Fitting a Minibinder to a Cyclic Nucleotide-Binding Domain-Containing Protein

A protein surface that mixes oily and polar side chains poses a double problem: a binder must cover the hydrocarbon closely without leaving polar groups buried and unpaired. The largely helical site considered here, on a cyclic nucleotide-binding domain-containing protein from Cyanobacteriota, was such a surface, with leucines and aromatic rings lying among glutamines, histidines and arginines. All structures and binding outcomes below were computed, and none was measured.

Target sequence: MVVSQATRGRTPIELMVSQLDCETIALPTGATIYQRGAAAKAIYGVRRGIVELIDPEGEKTCFRSGEIFCYQDIVWHNGGHRSDAHALTPVEVLRLDRLRFMNLLHNHPTLALQLIGQQHERLREQRSSGTCCY

Starting minibinder, 89 residues: NKKEIIRIIIIIIKIFYGESGDDEVIKKLEKMYEEAKKNPKGLKRLVKFISEVVKDPEIRKDLIFFIDILFDNEDEENYEKLLKIVKKQ

Predicted starting complex, target first:
Amino acid sequence: MVVSQATRGRTPIELMVSQLDCETIALPTGATIYQRGAAAKAIYGVRRGIVELIDPEGEKTCFRSGEIFCYQDIVWHNGGHRSDAHALTPVEVLRLDRLRFMNLLHNHPTLALQLIGQQHERLREQRSSGTCCY
Amino acid sequence: NKKEIIRIIIIIIKIFYGESGDDEVIKKLEKMYEEAKKNPKGLKRLVKFISEVVKDPEIRKDLIFFIDILFDNEDEENYEKLLKIVKKQ
């Protein structure tokens, strides 16, 4: 049922890339996307490849094609990224600034449902395997 | 518009974290949404209720984040206070 809701509208990645100011960034394996503590000014989406986030405790979370990450970091208006983000494979990532992402949510409120669904599925997989990468 | 957004959030709570998962929770959330539209005290009560119902801290943060954006809450100090309520849980 959730899948058929998602297929009626555009996916999170399709919505991001449709924004005029959305950047597409190609990076090789091992490249840094952002460092923990750096100013959180943008939201990222994985168009292709795998991104790995590492928090201060060393906990790893992987994001794959179709997933959006770090939107929780921009909740702190003057805060920084909670994790290091780096390319685990060659990646193509989308970058959309905070204000554009907020406007996108206002225009497409079902995006919130899709993102919460992605987070819920990610947590379910993590509990099942005990491993968050791959 | 904003009314539909809160109904989406209510549906998410019912499906994934429904502590009771019944119509009473949904009705209470709808009342709290109407109060949240009117003033910041109503928004604080909605945030506190969500923090009590949703156990997973990451999903809780996502809900609070989207509620704040969808209500156009641009008061940085008030937003930080709402997040502190969630973090103390």
């Amino acid at each position: 049922m959730v899948v058929s809701q998602a297929t009626r509208g555009r996916t999170p990645i399709e919505l991001m890339v449709s924004q005029l100011d959305c950047e597409t960034i190609a990076l090789p394996t091992g490249a840094t996307i952002y460092q923990r503590g750096a100013a959180a000014k943008a939201i990222y989406g994985v168009r292709r490849g795998i991104v790995e986030l590492i928090d201060p405790e060393g906990e790893k979370t992987c994001f794959r094609s179709g997933e959006i990450f770090c939107y929780q970091d921009i909740v702190w208006h003057n805060g920084g990224h909670r994790s290091d983000a780096h390319a685990l494979t060659p990646v193509e990532v989308l970058r959309l600034d905070r204000l554009r992402f907020m406007n996108l949510l206002h225009n497409h409120p079902t995006l919130a449902l899709q993102l919460i669904g992605q987070q819920h599925e990610r947590l379910r997989e993590q509990r099942s395997s005990g491993t968050c990468c791959y | 518009n904003k009314k539909e957004i809160i109904r989406i959030i209510i549906i998410i709570i019912k499906i994934f974290y429904g502590e009771s998962g019944d119509d009473e929770v949904i009705k209470k959330l709808e009342k709290m949404y109407e109060e949240a539209k009117k003033n910041p005290k109503g928004l604080k009560r909605l945030v506190k209720f969500i923090s009590e119902v949703v156990k997973d801290p990451e999903i809780r943060k996502d809900l609070i984040f989207f509620i704040d954006i969808l209500f156009d809450n641009e008061d940085e100090e008030n937003y930080e206070k709402l997040l502190k309520i969630v973090k103390k849980q």

Each step made one or more swaps in the working design, the best sequence found up to that point. Swapped residues belong to the binder, and the residues they touch belong to the target.

The first step was p.Ile69Asn/p.Tyr79Phe, in the binder's fourth and fifth helices. The starting design had no reliable pose, so neither old residue had known contacts. The change was predicted to hurt binding. The variant also lacked a reliable pose, leaving no structural explanation, and it was dropped.

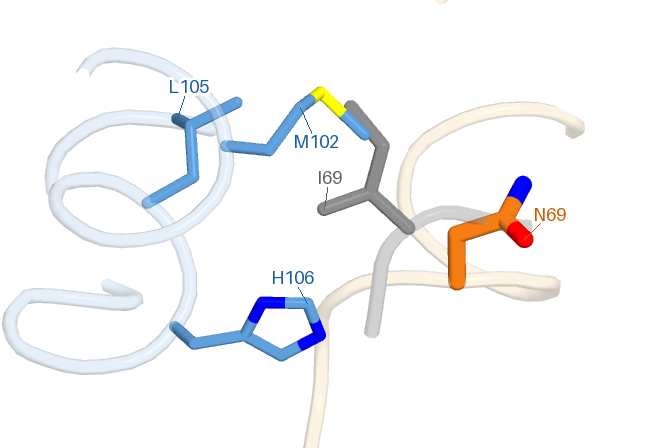
The p.Ile69Asn swap near target Met102, Leu105 and His106, with the old side chain gray, the new one orange and target residues blue. Only one of the repeated predictions is pictured each time, with dashes for its possible hydrogen bonds; the discussion ignores those that don't recur across predictions.

The second step, again from the unplaced starting design, was p.Glu4Arg/p.Asp68Leu/p.Leu70Phe/p.Tyr79Leu. This variant was modelled to bind more tightly and became the working design. A pose emerged in which Phe70 lay against target Leu105, Pro109 and Ala112, and Leu68 grazed Val75, while Arg4 and Leu79 made no consistent contact. A more hydrophobic fourth helix plausibly suited these nonpolar partners, although no single swap could be credited.

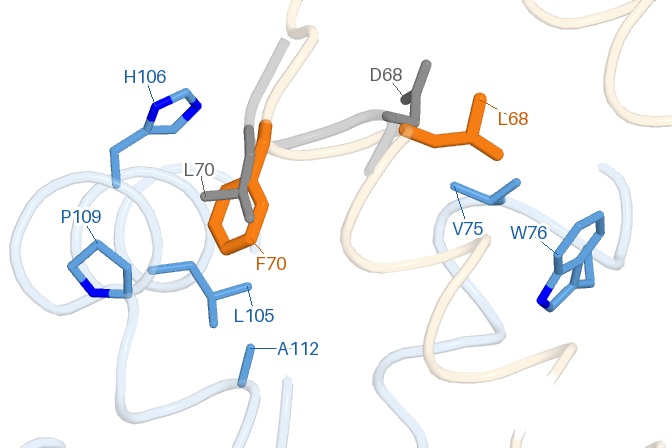
The p.Leu70Phe and p.Asp68Leu swaps with target Val75, Leu105, Pro109 and Ala112.

Next came p.Ile69Phe. Ile69 rested on target Met102 and Leu105 and had a backbone hydrogen bond with His106. The swap was computed to be affinity-reducing and was rejected. The pose became uncertain, suggesting that a rigid aromatic ring was too large for the space isoleucine had filled.

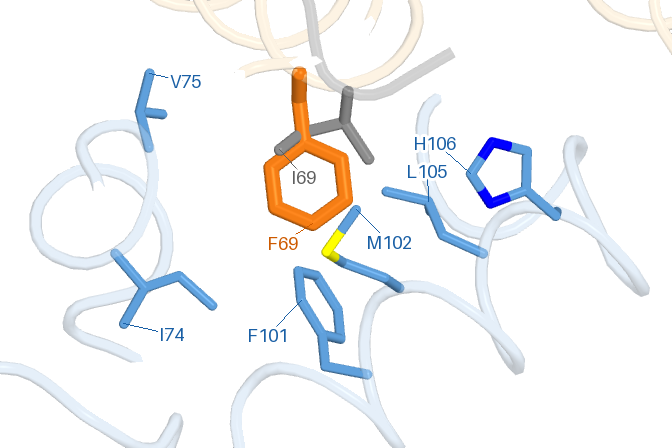
The p.Ile69Phe swap beside target Met102, Leu105 and His106.

The fourth step, p.Phe65Glu, replaced a fourth-helix ring that lay against target Tyr71, Gln72, Ile74 and Val75. The change was predicted to hurt binding severely and was discarded. No dependable pose remained. Glutamate probably paid heavily for bringing a charge into a mostly nonpolar patch with no positive partner.

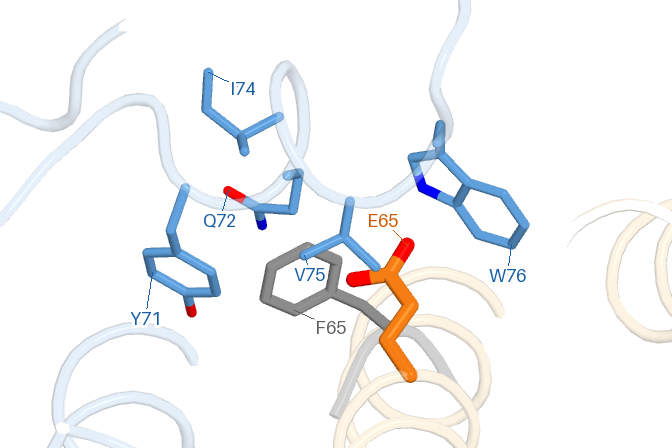
The p.Phe65Glu swap among target Tyr71, Gln72, Ile74 and Val75.

The same ring, with the same neighbors, was then replaced by p.Phe65Val. This variant was expected to bind far more tightly than the working design and took its place. Val65 itself touched only Val75, but binder Glu58 gained hydrogen bonds with target Gln72, and binder Asp62 gained one with Gln119. A smaller side chain that stayed nonpolar may have let the helix settle close enough for these polar groups to pair.

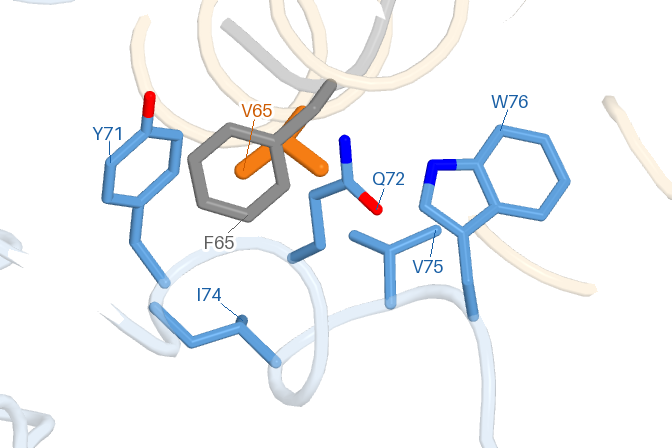
The p.Phe65Val swap among target Tyr71, Gln72, Ile74 and Val75.

The sixth step was p.Ile8Leu/p.Glu58Leu/p.Lys61Phe/p.Glu74Ala. Ile8, in the first helix, touched target Pro109 and Thr110. Glu58 hydrogen-bonded to Gln72 and touched Leu123, Lys61 met Gln72 and Trp76, and Glu74, in a loop, hydrogen-bonded to Asn103 and touched His106. The set was computed to be affinity-reducing and was not kept. Leu58 and Phe61 retained packing but lost their positions' hydrogen bonds, Leu8 traded Thr110 for Leu113, and Ala74 moved to Val75 and Arg98. Binder Asp56 also lost its salt bridge with target Arg127. The loss of polar pairings was a likely cost, though it could not be assigned to one swap.

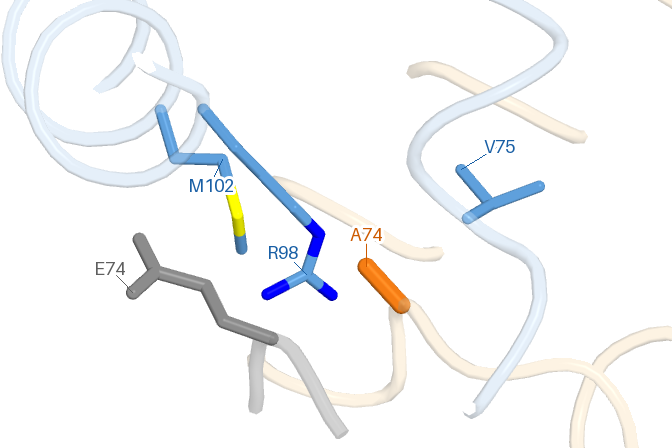
The p.Glu74Ala swap near target Val75, Arg98 and Met102, with the old binder laid onto the new pose.

In the seventh step, p.Ile5Lys altered a first-helix residue that rested on target Pro109. The change was predicted to help binding and was carried forward. Lys5 kept that contact and also lay along His106 and hydrogen-bonded to it, although binder Phe70 drew away from Ala112. Lysine probably suited this spot because its hydrocarbon stem could pack while its amino group reached a polar partner.

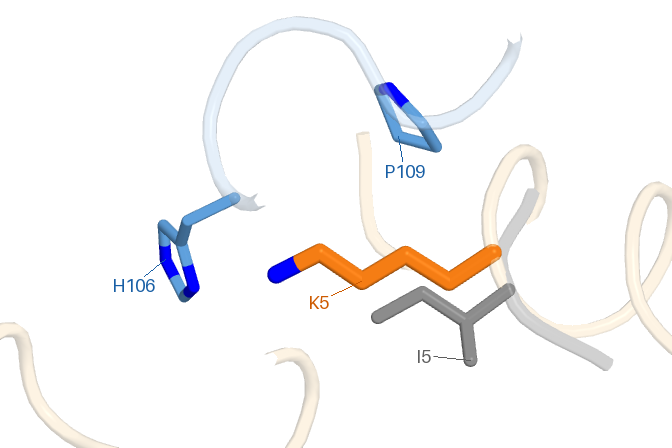
The p.Ile5Lys swap with target His106 and Pro109.

Then p.Ile59Leu changed a fourth-helix residue nestled against target Ile116, Gln119, His120 and Leu123. The variant was modelled to bind less tightly and was set aside. Leu59 no longer reached Ile116. The two side chains are isomers, so the position of the branch, and the fit it allowed, appeared to matter.

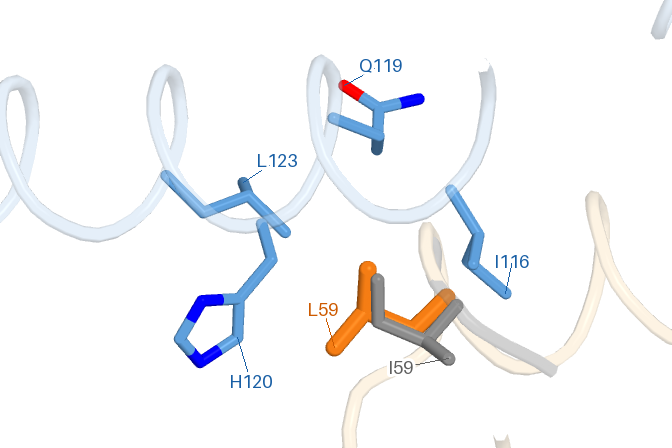
The p.Ile59Leu swap with target Ile116, Gln119, His120 and Leu123.

The ninth step, p.Asn1Ser, fell at the binder's amino terminus, which had no lasting contact with the target. It was computed to be affinity-neutral and was not adopted. Serine made no lasting contact either, which probably explained the indifference.

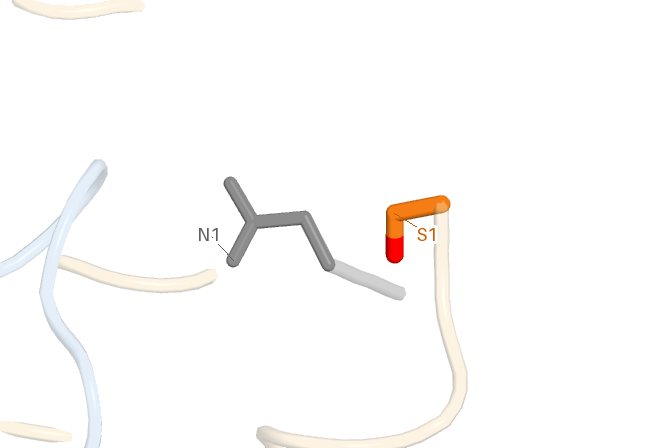
The p.Asn1Ser swap, with the old binder laid onto the new pose and no target residue near enough to draw.

The tenth step was p.Asp62Tyr. From the fourth helix, Asp62 hydrogen-bonded to target Tyr71, Gln72 and Gln119 and also touched Ile116. The change was predicted to hurt binding severely and was rejected. The binder could no longer be placed reliably. A compact carboxylate can accept hydrogen bonds from several directions, and a bulky phenol presumably could neither fit the space nor reproduce that network.

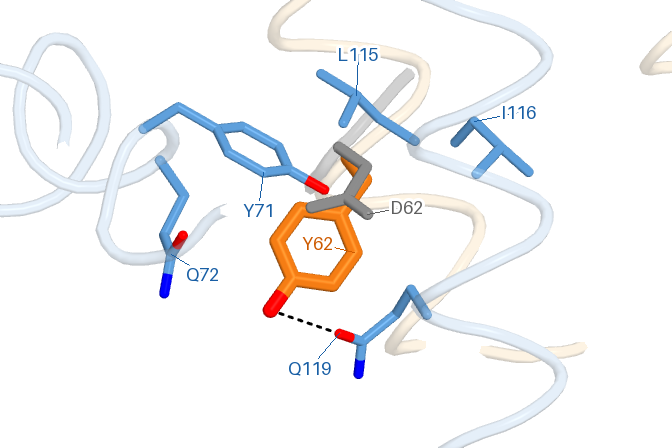
The p.Asp62Tyr swap among target Tyr71, Gln72, Ile116 and Gln119.

Next, p.Lys87Arg replaced a fifth-helix lysine that only brushed target Val75 and Asn78. The variant was expected to bind about as tightly as the working design, which was retained. Arg87 brushed the same residues and Gly79, while binder Ile69 gained contact with His106 and binder Glu76 with Leu99. Exchanging one long cation for another at the rim seemed to matter little.

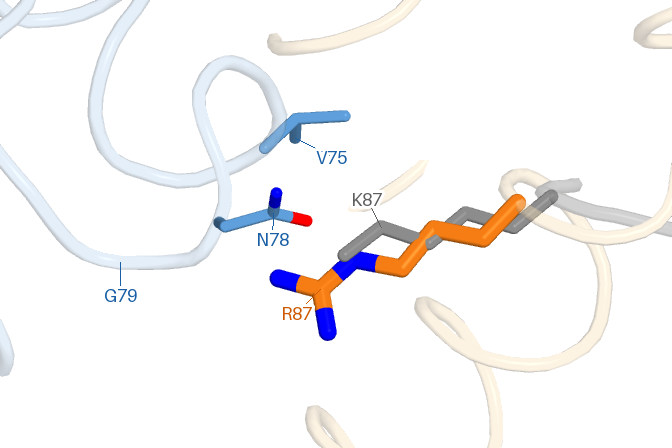
The p.Lys87Arg swap near target Val75, Asn78 and Gly79.

The twelfth step combined p.Arg4Glu/p.Leu83Tyr/p.Val86Phe/p.Lys87Asp. Arg4 by then touched target Pro109. In the fifth helix, Leu83 rested on Val75, Val86 grazed Trp76, and Lys87 grazed Val75 and Asn78. The set was computed to be affinity-neutral and was not kept. Glu4 still touched Pro109, both new rings reached Trp76, and Asp87 skimmed it, while binder Asp62 lost its packing against Gln119. Either these outer positions tolerated new charges and bulk, or gains and losses cancelled.

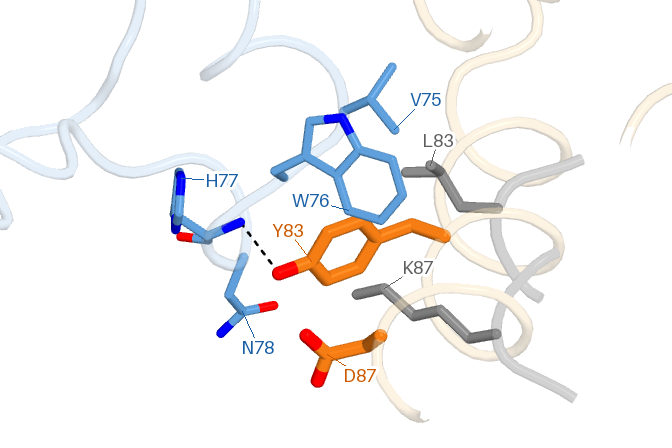
The p.Leu83Tyr and p.Lys87Asp swaps near target Val75, Trp76 and Asn78, with the old binder laid onto the new pose.

The thirteenth step was p.Ile13Val/p.Leu83Ile. Ile13, in the first helix, had no consistent target contact, and Leu83 rested on Val75. The change was predicted to help binding, and both swaps entered the working design. Val13 remained off the interface and Ile83 still touched Val75, so the contacts did not explain the gain or show which swap produced it.

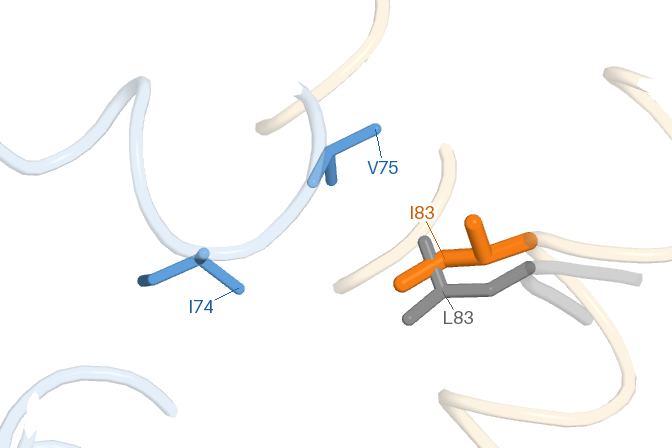
The p.Leu83Ile swap beside target Ile74 and Val75.

Then p.Phe66Leu replaced a fourth-helix ring surrounded by target Tyr71, Leu105, Ala112, Leu115 and Ile116. The variant was modelled to bind less tightly and was dropped. Leu66 lost Tyr71 and Leu115, although binder Phe70 regained Ala112. This hydrophobic pocket apparently needed the reach and breadth of the ring.

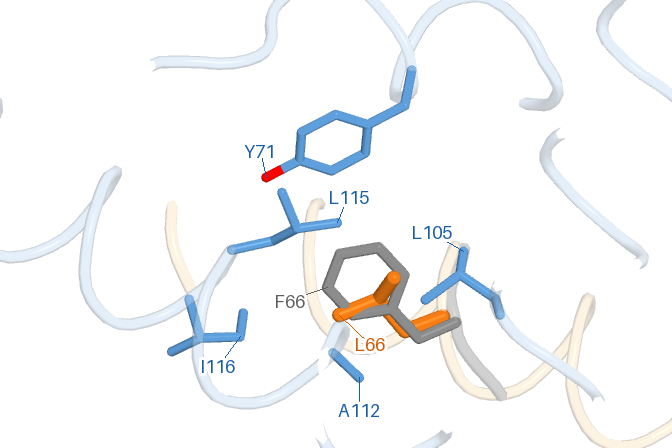
The p.Phe66Leu swap among target Tyr71, Leu105, Ala112, Leu115 and Ile116.

The fifteenth step was p.Ile59Leu/p.Ile64Val. Ile59 still met target Ile116, Gln119, His120 and Leu123, while Ile64, in the same helix, lay on Trp76. The pair was computed to be affinity-reducing and was rejected. Val64 kept its partner, but Leu59 again missed Ile116. Because p.Ile59Leu had been unfavorable alone, it was the likelier cause.

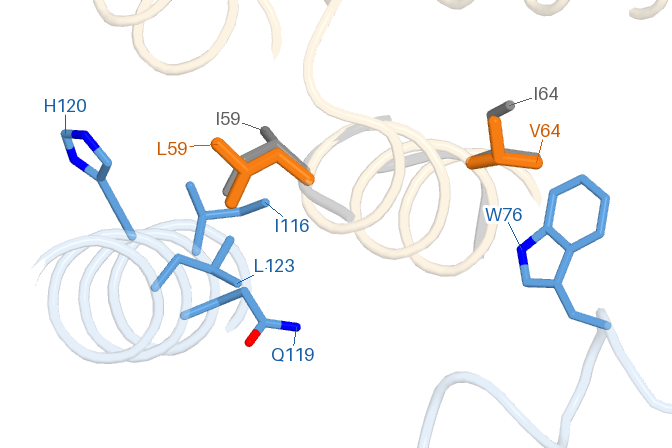
The p.Ile59Leu and p.Ile64Val swaps with target Trp76, Ile116, Gln119, His120 and Leu123.

In the sixteenth step, p.Ile8Thr altered a residue touching target Pro109, Thr110 and Leu113. The change was predicted to be neutral for binding and was not adopted. Thr8 kept only Pro109, and binder Glu58 lost its hydrogen bonds with Gln72, while binder Arg4 and Asp62 gained packing on Pro109 and Gln72, respectively. The contacts did not clearly explain the tolerance, but they suggested that the Glu58 bonds were dispensable.

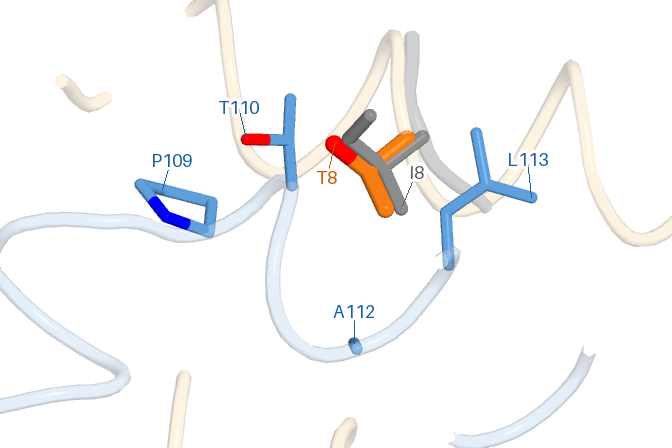
The p.Ile8Thr swap with target Pro109, Thr110 and Leu113.

Next, p.Leu63Ala shortened a fourth-helix residue that only grazed target Ile116. The variant was expected to bind less tightly and was discarded. Ala63 still grazed Ile116, but binder Ile12 lost contact with target Leu113, and binder Asn1 came against Pro109. Leu63 may have acted indirectly, bracing the first helix in its position on the target.

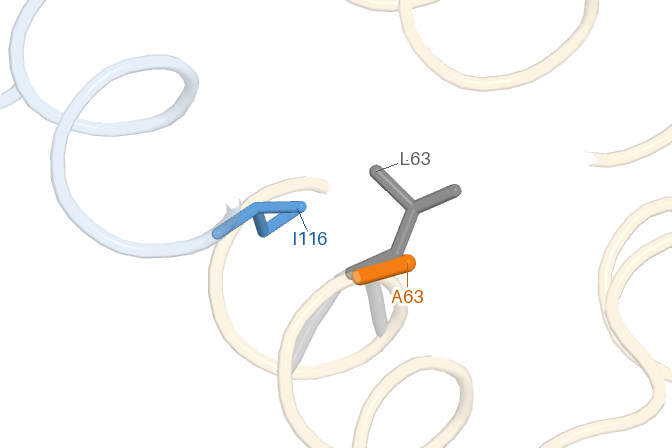
The p.Leu63Ala swap beside target Ile116.

The eighteenth step was p.Ile11Leu/p.Ile69Thr/p.Asp72Ser/p.Lys87Arg. Ile11 touched target Leu113, Ile69 rested on Met102 and Leu105, and Asp72, in a loop, skimmed Met102 and His106. Lys87 now lay against Val75 and Trp76 and hydrogen-bonded to the Val75 backbone. The set was computed to be affinity-neutral, so the working design stood. Leu11 and Thr69 kept the old partners, Ser72 skimmed only Met102, and Arg87 bonded to Asn78 instead. Binder Val65 gained contact with Ile74, and binder Glu74 a hydrogen bond with His106. Threonine branches at its beta carbon as isoleucine does, which may explain why it was accommodated at position 69, whereas the asparagine and phenylalanine variants had fared poorly.

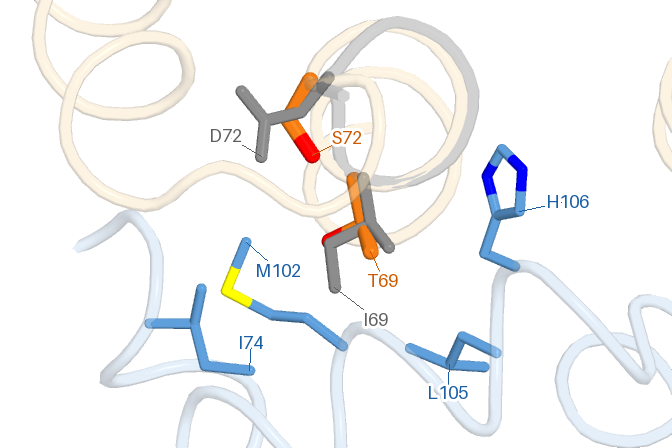
The p.Ile69Thr and p.Asp72Ser swaps near target Met102, Leu105 and His106.

The nineteenth step was p.Phe16Tyr/p.Glu30Lys. Phe16, in the first helix, lay against target Ile116 and His120, while Glu30, in the second, had no lasting target contact. The change was predicted to be neutral for binding and was not kept. Tyr16 gained a hydrogen bond with His120 but lost Ile116, plausibly an even trade, and Lys30 stayed off the interface.

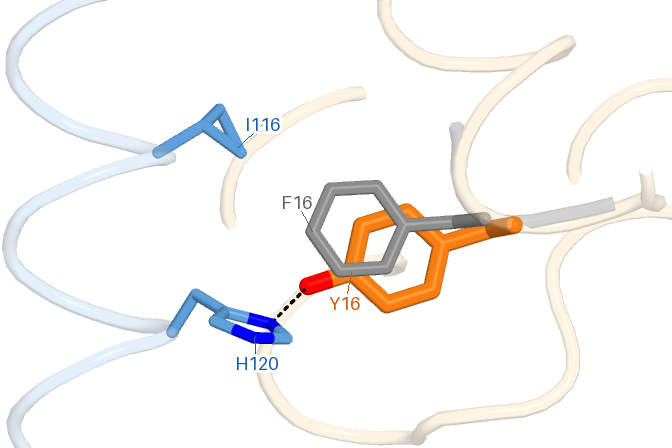
The p.Phe16Tyr swap with target Ile116 and His120.

The best design overall was therefore the one reached in the thirteenth step, carrying p.Glu4Arg/p.Ile5Lys/p.Ile13Val/p.Phe65Val/p.Asp68Leu/p.Leu70Phe/p.Tyr79Leu/p.Leu83Ile. It was predicted to bind far better than the starting design, with a confidently modelled interface.

Final sequence: NKKRKIRIIIIIVKIFYGESGDDEVIKKLEKMYEEAKKNPKGLKRLVKFISEVVKDPEIRKDLIVFILIFFDNEDEENLEKLIKIVKKQ

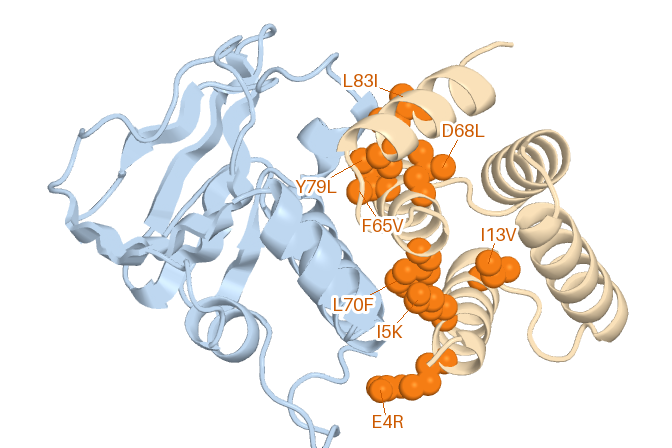
The whole final complex, with the target pale blue, the binder pale orange and side chains that differ from the start as orange spheres.

For this target, the predictions favored an interface carried by the binder's fourth helix, with each side chain matched to its space. They preferred an aromatic ring at binder position 66, in the pocket between target Tyr71 and Leu115, isoleucine at 59 against Ile116, a small nonpolar residue at 65 over Val75, and a modest beta-branched one at 69 against Met102 and Leu105. Leu68 and Phe70 extended this surface, though neither was tested alone, and Leu63 appeared to support it.

Among polar groups, the predictions favored binder Asp62 amid target Tyr71, Gln72 and Gln119, and binder Lys5 reaching His106. Salt bridges from binder Asp56 to target Arg127 and from binder Glu76 to target Arg98 flanked the site. Positions 1, 4, 8, 16 and 87 appeared more forgiving. The changes to avoid, by these predictions, were a negative charge at 65, large rings at 62, 65 or 69, leucine at 59, smaller side chains at 63 or 66, and the wholesale replacement of hydrogen-bonding residues with hydrocarbon.